# Editing a nanobody against adenosylmethionine decarboxylase

We began with a 125-residue nanobody, modelled against adenosylmethionine decarboxylase from unclassified Candidatus Gracilibacteria. Its CDR2 loop rested on a helix of the target, while CDR3 ran along a neighbouring strand.

Target, possibly one domain of the protein: MKGTHIISDLKEINFKNLKLDEKALKDFLSEIISKNGLTELGNYYHTFGKNNEITAVVALAESHISIHTWPEFSYVSLDIFVCNLKNDNSQKAKNIFYEILKFFGCKKYDYKELKRII

Starting nanobody: QVQLVETGGGLVQAGGSLRLSCAASGRTSSTFAMAWFRQAPGTEREFVALIFGNGVADYADSVKGRFVISRDNDKNMAYLQMNSLKSEDTAIYYCGALLLESSVGSDLYSGYDYWGQGTQVTVSS

Predicted starting complex, target first:
Amino acid sequence: MKGTHIISDLKEINFKNLKLDEKALKDFLSEIISKNGLTELGNYYHTFGKNNEITAVVALAESHISIHTWPEFSYVSLDIFVCNLKNDNSQKAKNIFYEILKFFGCKKYDYKELKRII
Amino acid sequence: QVQLVETGGGLVQAGGSLRLSCAASGRTSSTFAMAWFRQAPGTEREFVALIFGNGVADYADSVKGRFVISRDNDKNMAYLQMNSLKSEDTAIYYCGALLLESSVGSDLYSGYDYWGQGTQVTVSS
């Protein structure tokens, strides 16, 4: 089994402009997962008190997406993993990455793509 | 390596339209963001518009609703349709390309890997 794993550090995020909460993030992720033809199985979202840091993990039939926000550092950590069991989902993972860049208004990021073999 | 060549600049009256083209040579793919920047005399180069390989686009506030960026991945082309042109749109327009899968320091709004030589757009009143 092959998979595509995108790991990215999103930098210089203007969280005040985003007015981000769990519902906004959940609605966005659900929309882009469906738009890109992936199947969401479940999710978990948690908001940490003082700084409104959000931890998000979304289980996909094809694997997962995780997002962790750090408003104090204007930073988001992002993981997108898709498996290529039936079809090559690599482009879907990249399209989701591009939508996330736009959602956060990301000015700067680091990017790494790993191939997974089982 | 990627080489970018802009065309379509020229003189146009205020309220008019122009379409800029950016031809890419060498290897380009949907993994590149394509963008337009502009620079007027005595100013810094400023972001105008960008487009991802899947067609998702973003615009500077000063051009929203007037400019439309597009691309044709099969022809290695990016385009900027400029409508309702104003004198403040007068500038040299540059095409840029950024490899989105770079592991270091990518900046969607300034730090592009490849640049064209630019094409002059002059808007007369």

Residues are numbered sequentially along each chain, without an antibody numbering scheme. In CDR2, Phe52 lay against the target's Tyr98 and Leu101, Asn54 against its Asn95, and Val56 against its Lys102. In CDR3, Leu100 also met target Tyr98, while Gly105, Ser106 and Leu108 made backbone hydrogen bonds to target Asp110, Tyr109 and Lys107, respectively.

Every structure and outcome here was computed, and none was measured by experiment. Each variant was compared with its parent, the best design up to that point.

## 1. Ser106Gln

One would expect the Ser106Gln variant to bind about as tightly as its parent. In CDR3, serine lay against target Tyr109 and shared a backbone hydrogen bond with it. Glutamine did both too, so its extra length apparently added little. We kept the starting design.

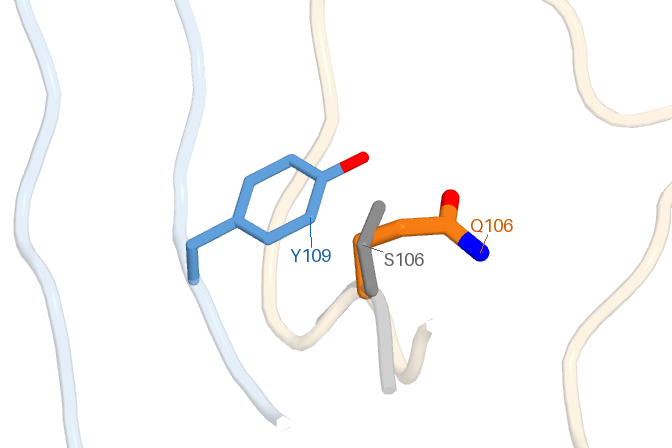
Ser106Gln beside target Tyr109, with the old side chain in gray, the new one in orange and target residues in blue. Only one of the repeated predictions is pictured each time, with dashes for its possible hydrogen bonds; a bond that most other predictions lack is treated as absent in the text.

## 2. Ser103Trp

Introducing Ser103Trp gave a predicted decline in binding. This CDR3 serine had only grazed target Asp110 and Tyr111. The tryptophan variant could not be placed reliably, so crowding by the large ring was only a possible explanation. Serine stayed.

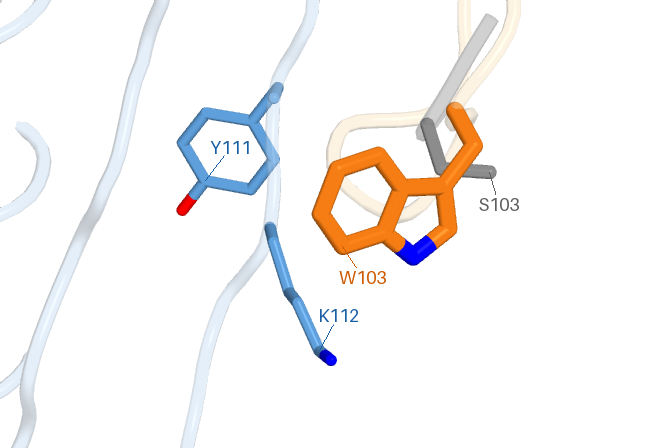
Ser103Trp with target Tyr111 and Lys112.

## 3. Thr31Ile

Checked in silico, Thr31Ile looked like a wash. The threonine sat in CDR1, at the fringe of target Lys94 and Tyr98. Isoleucine's position was uncertain, leaving no evidence that a more hydrophobic side chain found anything to hold. The parent remained.

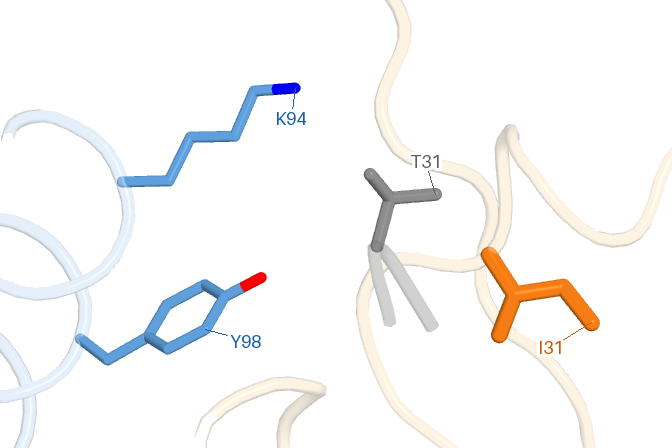
Thr31Ile with target Lys94 and Tyr98.

## 4. Glu101Asp

After Glu101Asp, predicted binding was tentatively unchanged. In CDR3, glutamate formed a salt bridge with target Lys94 and leaned on Tyr111, but also sat near the target's negatively charged Glu113. The shorter aspartate preserved both the attraction and the likely repulsion, and was not carried forward.

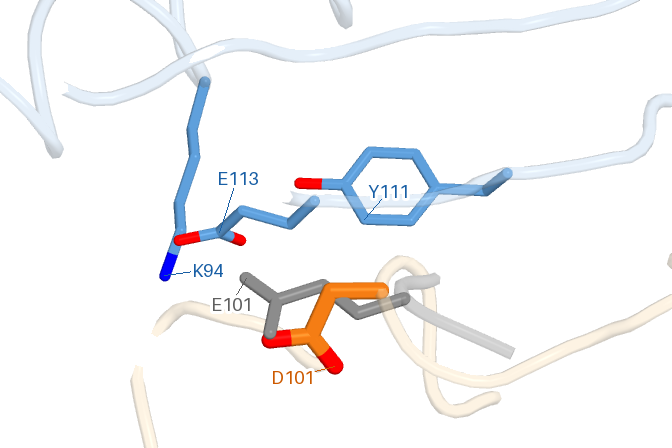
Glu101Asp with target Lys94, Tyr111 and Glu113.

## 5. Gly53Glu

With Gly53Glu, the model suggested, the nanobody might well bind more avidly. Glycine at this CDR2 position had made no steady contact. Glutamate reached the target helix, hydrogen-bonding to Gln91 and Tyr98 and resting against the tyrosine. A carboxylate can accept hydrogen bonds from both an amide and a phenol, which plausibly explained the gain. This variant became the parent.

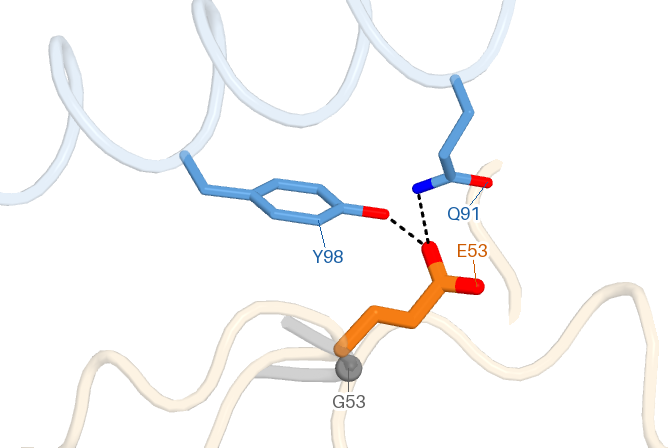
Gly53Glu with target Gln91 and Tyr98.

## 6. Ser102Asn

The Ser102Asn variant was expected to bind more tightly than its parent. This CDR3 serine had skimmed target Tyr111, Lys112 and Glu113. Asparagine settled against Lys112 and hydrogen-bonded to the backbone of Glu113. Its amide, extending farther than a serine hydroxyl, probably closed the gap to the strand. We carried it forward.

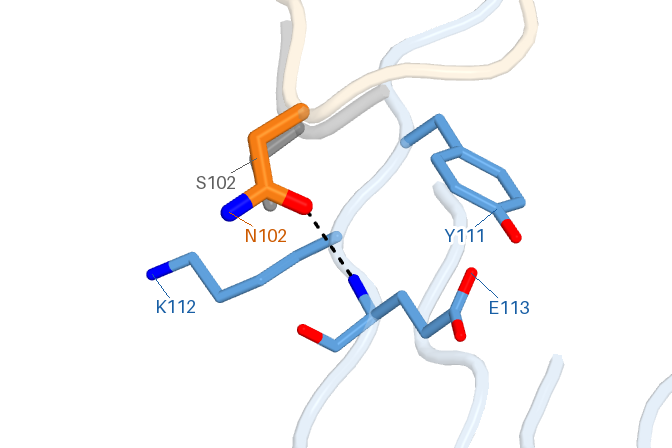
Ser102Asn with target Tyr111, Lys112 and Glu113.

## 7. Ser103Asp

Introducing Ser103Asp produced no real shift in predicted binding. In this parent, Ser103 shared a backbone hydrogen bond with target Tyr111. Aspartate kept it and added a salt bridge to target Lys112. However, the nanobody's Leu100 lost its packing against target Lys94 and Tyr98, and its Val104 lost that against Asp110. Gain and losses may have cancelled, and serine stayed.

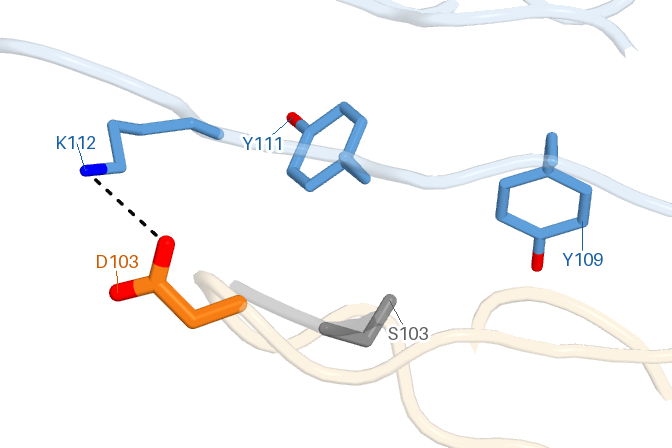
Ser103Asp with target Tyr109, Tyr111 and Lys112.

## 8. Glu101Arg/Ser106Gln

Checked in silico, Glu101Arg/Ser106Gln looked like an upgrade. By now the nanobody's Glu101 only brushed target Tyr111, and arginine did no more. Gln106 kept serine's contacts with target Tyr109, while neighbouring Gly105 gained a backbone hydrogen bond to that tyrosine.

Ser106Gln alone had been neutral, which makes it tempting to credit arginine. But that was on a different parent, and arginine was never tried alone, so the gain belonged to the pair. Both CDR3 edits were retained.

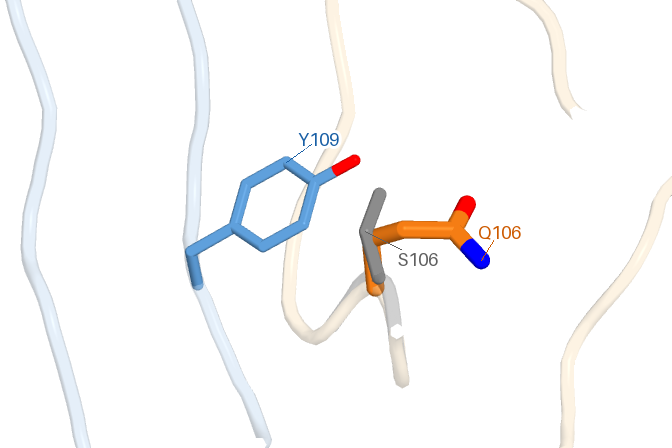
The Ser106Gln edit of the pair, beside target Tyr109.

## 9. Tyr109Glu

After Tyr109Glu in the nanobody's CDR3, predicted binding was tentatively improved. Both side chains lay against target Lys107, but that lysine now also formed a salt bridge with the nanobody's Asp58 and touched its Leu108. Meanwhile, target Tyr109 lost its contact with nanobody Phe32 and its recent backbone bond to Gly105.

An acidic neighbourhood should suit a lysine, although the new glutamate made no salt bridge itself, so the benefit may have been indirect. This became the parent.

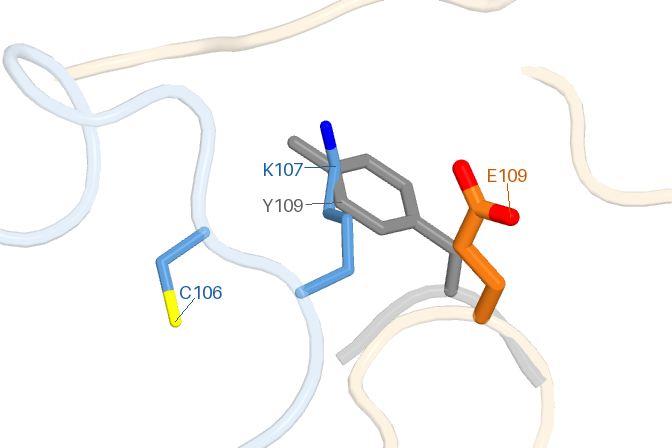
The nanobody's Tyr109Glu with target Cys106 and Lys107.

## 10. Ala57Thr/Gly105Thr

With Ala57Thr/Gly105Thr, the prediction was that the nanobody might well bind less avidly. In CDR2, position 57 kept its backbone hydrogen bond to target Lys102. In CDR3, Thr105 kept glycine's bond to target Asp110, added another, and pressed against target Lys108. Nanobody Gln106 also gained a hydrogen bond to target Tyr109.

Against that, the nanobody's Val104 and Asp107 lost their packing with target Asp110 and Lys108, respectively. A branched side chain may have disturbed the loop, but the pair alone could not tell us which edit mattered. Neither was kept.

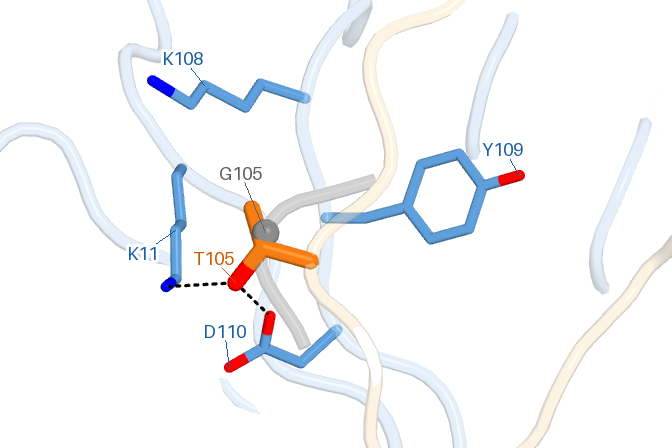
The Gly105Thr edit of the pair, with target Lys11, Lys108, Tyr109 and Asp110.

## 11. Ser103Gly

One would expect the Ser103Gly variant to bind far more weakly than its parent. The backbone hydrogen bond to target Tyr111 survived, so the contacts did not explain the drop. Perhaps glycine made CDR3 too flexible. With aspartate tolerated and tryptophan disfavored, the position seemed to need a side chain, but a modest one. We kept serine.

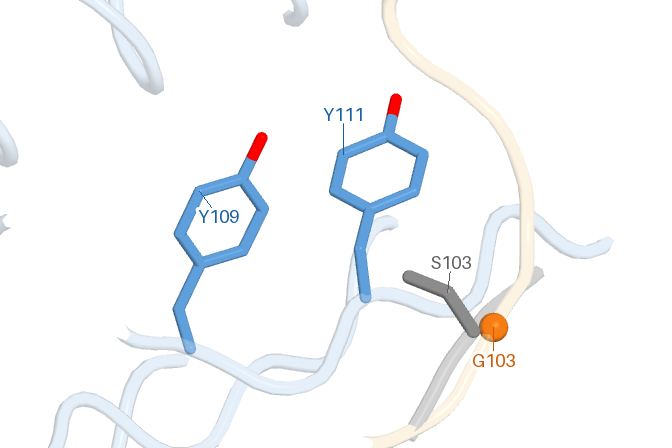
Ser103Gly with target Tyr109 and Tyr111.

## 12. Val104Gly

Introducing Val104Gly left predicted binding about where it was. Valine had rested on target Asp110, which glycine scarcely reached. A hydrophobic side chain against a charged one may have been contributing little to CDR3's hold. The parent was unchanged.

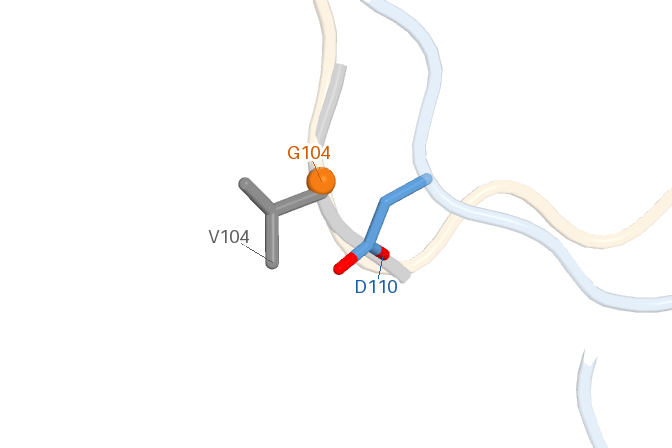
Val104Gly with target Asp110.

## 13. Leu108Gln

In silico, Leu108Gln looked like a major downgrade. This CDR3 leucine had nestled against target Lys107 and Tyr109 while pairing its backbone with that of Lys107. No dependable pose emerged for the variant, but a polar amide was presumably a poor substitute beside an aromatic ring and a lysine's hydrocarbon stem. Leucine stayed.

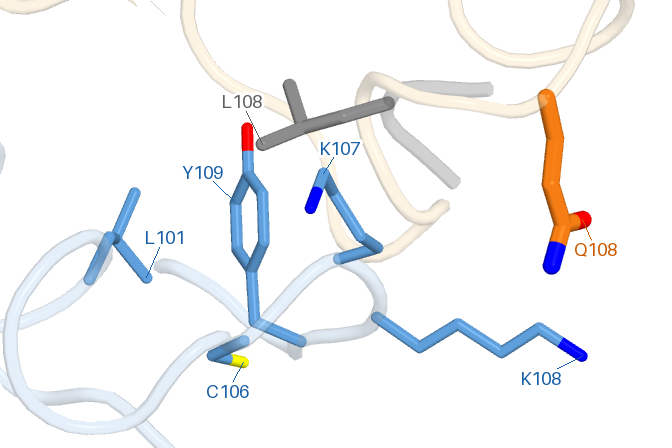
Leu108Gln laid onto the parent's pose, with target Leu101, Cys106, Lys107, Lys108 and Tyr109.

## 14. Ala57Thr

After Ala57Thr alone, computed binding was tentatively unchanged. Either residue bonded to target Lys102 through its backbone, which probably made the side chain less important. Since Ala57Thr/Gly105Thr had been built on this same parent, its decline now pointed to Gly105Thr, alone or in combination. We kept alanine.

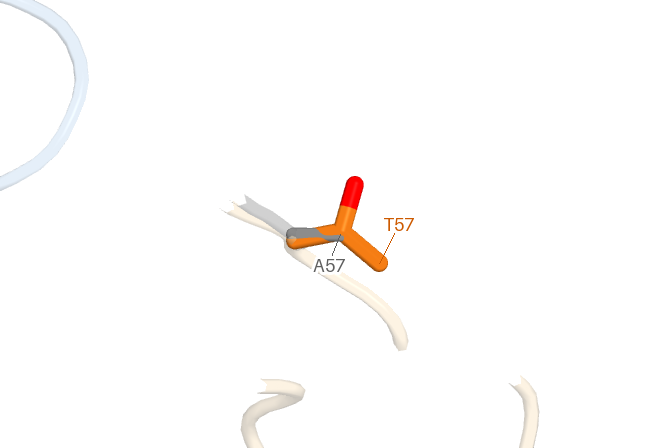
Ala57Thr, with no target residue near enough to be drawn.

## 15. Glu53Thr

With Glu53Thr, the model suggested, the nanobody might well bind far less avidly. Glutamate's hydrogen bonds to target Gln91 and Tyr98 gave way to glancing contact, and nanobody Phe52 lost its packing against target Leu101. Threonine can form hydrogen bonds but was probably too short here, consistent with glycine's earlier lack of contact. Glutamate remained.

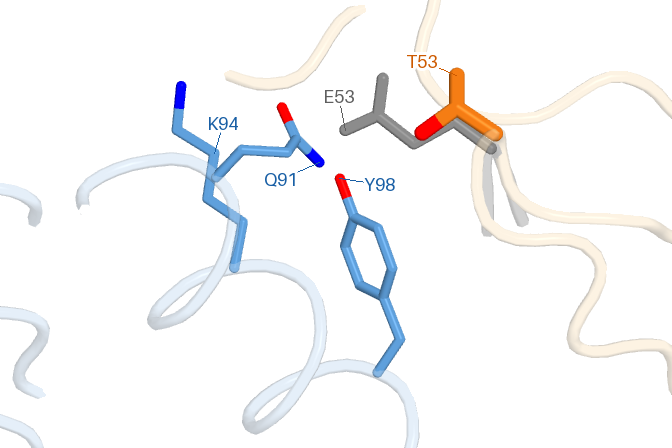
Glu53Thr with target Gln91, Lys94 and Tyr98.

## 16. Asp58Pro

The Asp58Pro variant was expected to bind much more weakly than its parent. From CDR2, aspartate had formed salt bridges to both target Lys102 and Lys107. Proline removes that charge and restricts the backbone. Either could have mattered, and the variant's placement was too uncertain to separate them. We kept aspartate.

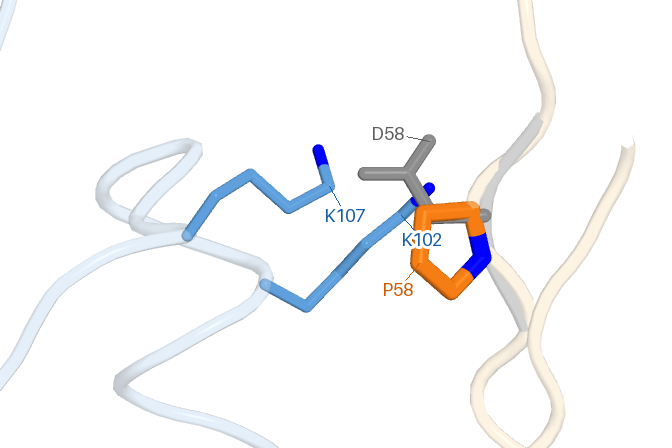
Asp58Pro laid onto the parent's pose, with target Lys102 and Lys107.

## 17. Leu98Gly

Introducing Leu98Gly brought a steep decline in predicted binding. Leucine had made only faint contact with target Tyr109, and the variant could not be positioned with confidence, so the contacts offered little explanation. Near the base of CDR3, this leucine may have supported the loop's shape. It was retained.

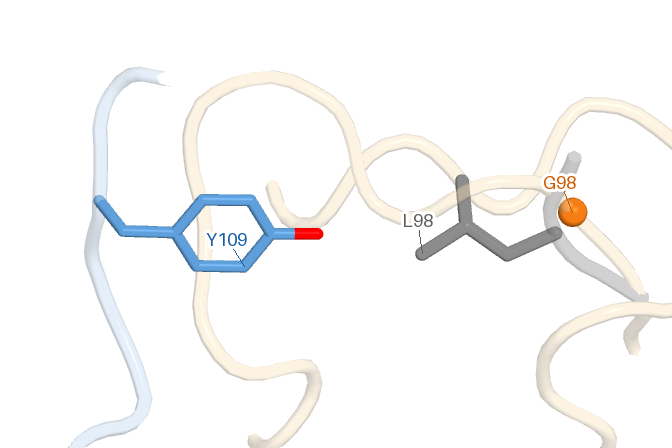
Leu98Gly laid onto the parent's pose, with target Tyr109.

## 18. Leu100Val

Checked computationally, Leu100Val looked like a large downgrade. This CDR3 leucine had touched Lys94 and Tyr98 on the target helix and Tyr111 on the strand. Valine is also hydrophobic, but shorter and branched nearer the backbone. It may have failed to span the two surfaces, though we had no reliable pose to confirm that. The parent stood.

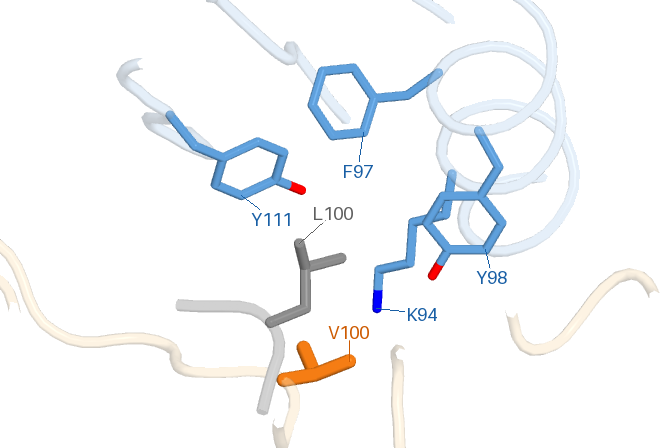
Leu100Val laid onto the parent's pose, with target Lys94, Phe97, Tyr98 and Tyr111.

## What the target wanted

The best design was variant 9, carrying Gly53Glu/Glu101Arg/Ser102Asn/Ser106Gln/Tyr109Glu. It was predicted to bind far better than the starting nanobody, with moderate confidence in the modelled interface.

Final nanobody: QVQLVETGGGLVQAGGSLRLSCAASGRTSSTFAMAWFRQAPGTEREFVALIFENGVADYADSVKGRFVISRDNDKNMAYLQMNSLKSEDTAIYYCGALLLRNSVGQDLESGYDYWGQGTQVTVSS

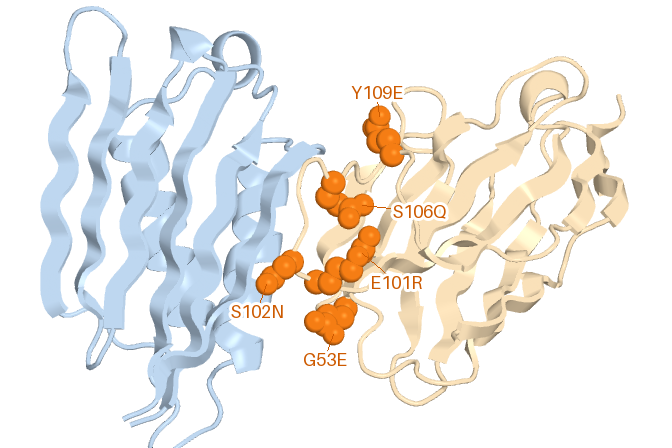
The whole final complex, with the target in pale blue, the nanobody in pale orange and side chains that differ from the start as orange spheres.

In CDR2, the predictions favored a long hydrogen-bond acceptor, Glu53, reaching target Gln91 and Tyr98, and an acid, Asp58, between target Lys102 and Lys107. In CDR3, they favored leucines at 100 and 108 for packing, and at 98 perhaps for support. Backbone hydrogen bonds held this loop along the target strand, supplemented by the amide of Asn102. Glutamate was preferred to tyrosine at nanobody position 109, beside target Lys107, and Arg101 and Gln106 were favored as a pair.

Nanobody positions 31, 57 and 104 tolerated the edits tried. The predictions argued against shortening Glu53 or Leu100, making Leu108 polar, or placing proline at 58, glycine at 98, glycine or tryptophan at 103, and probably threonine at 105. Overall, they favored side chains that reached new partners on the target while leaving the packing of CDR3 intact.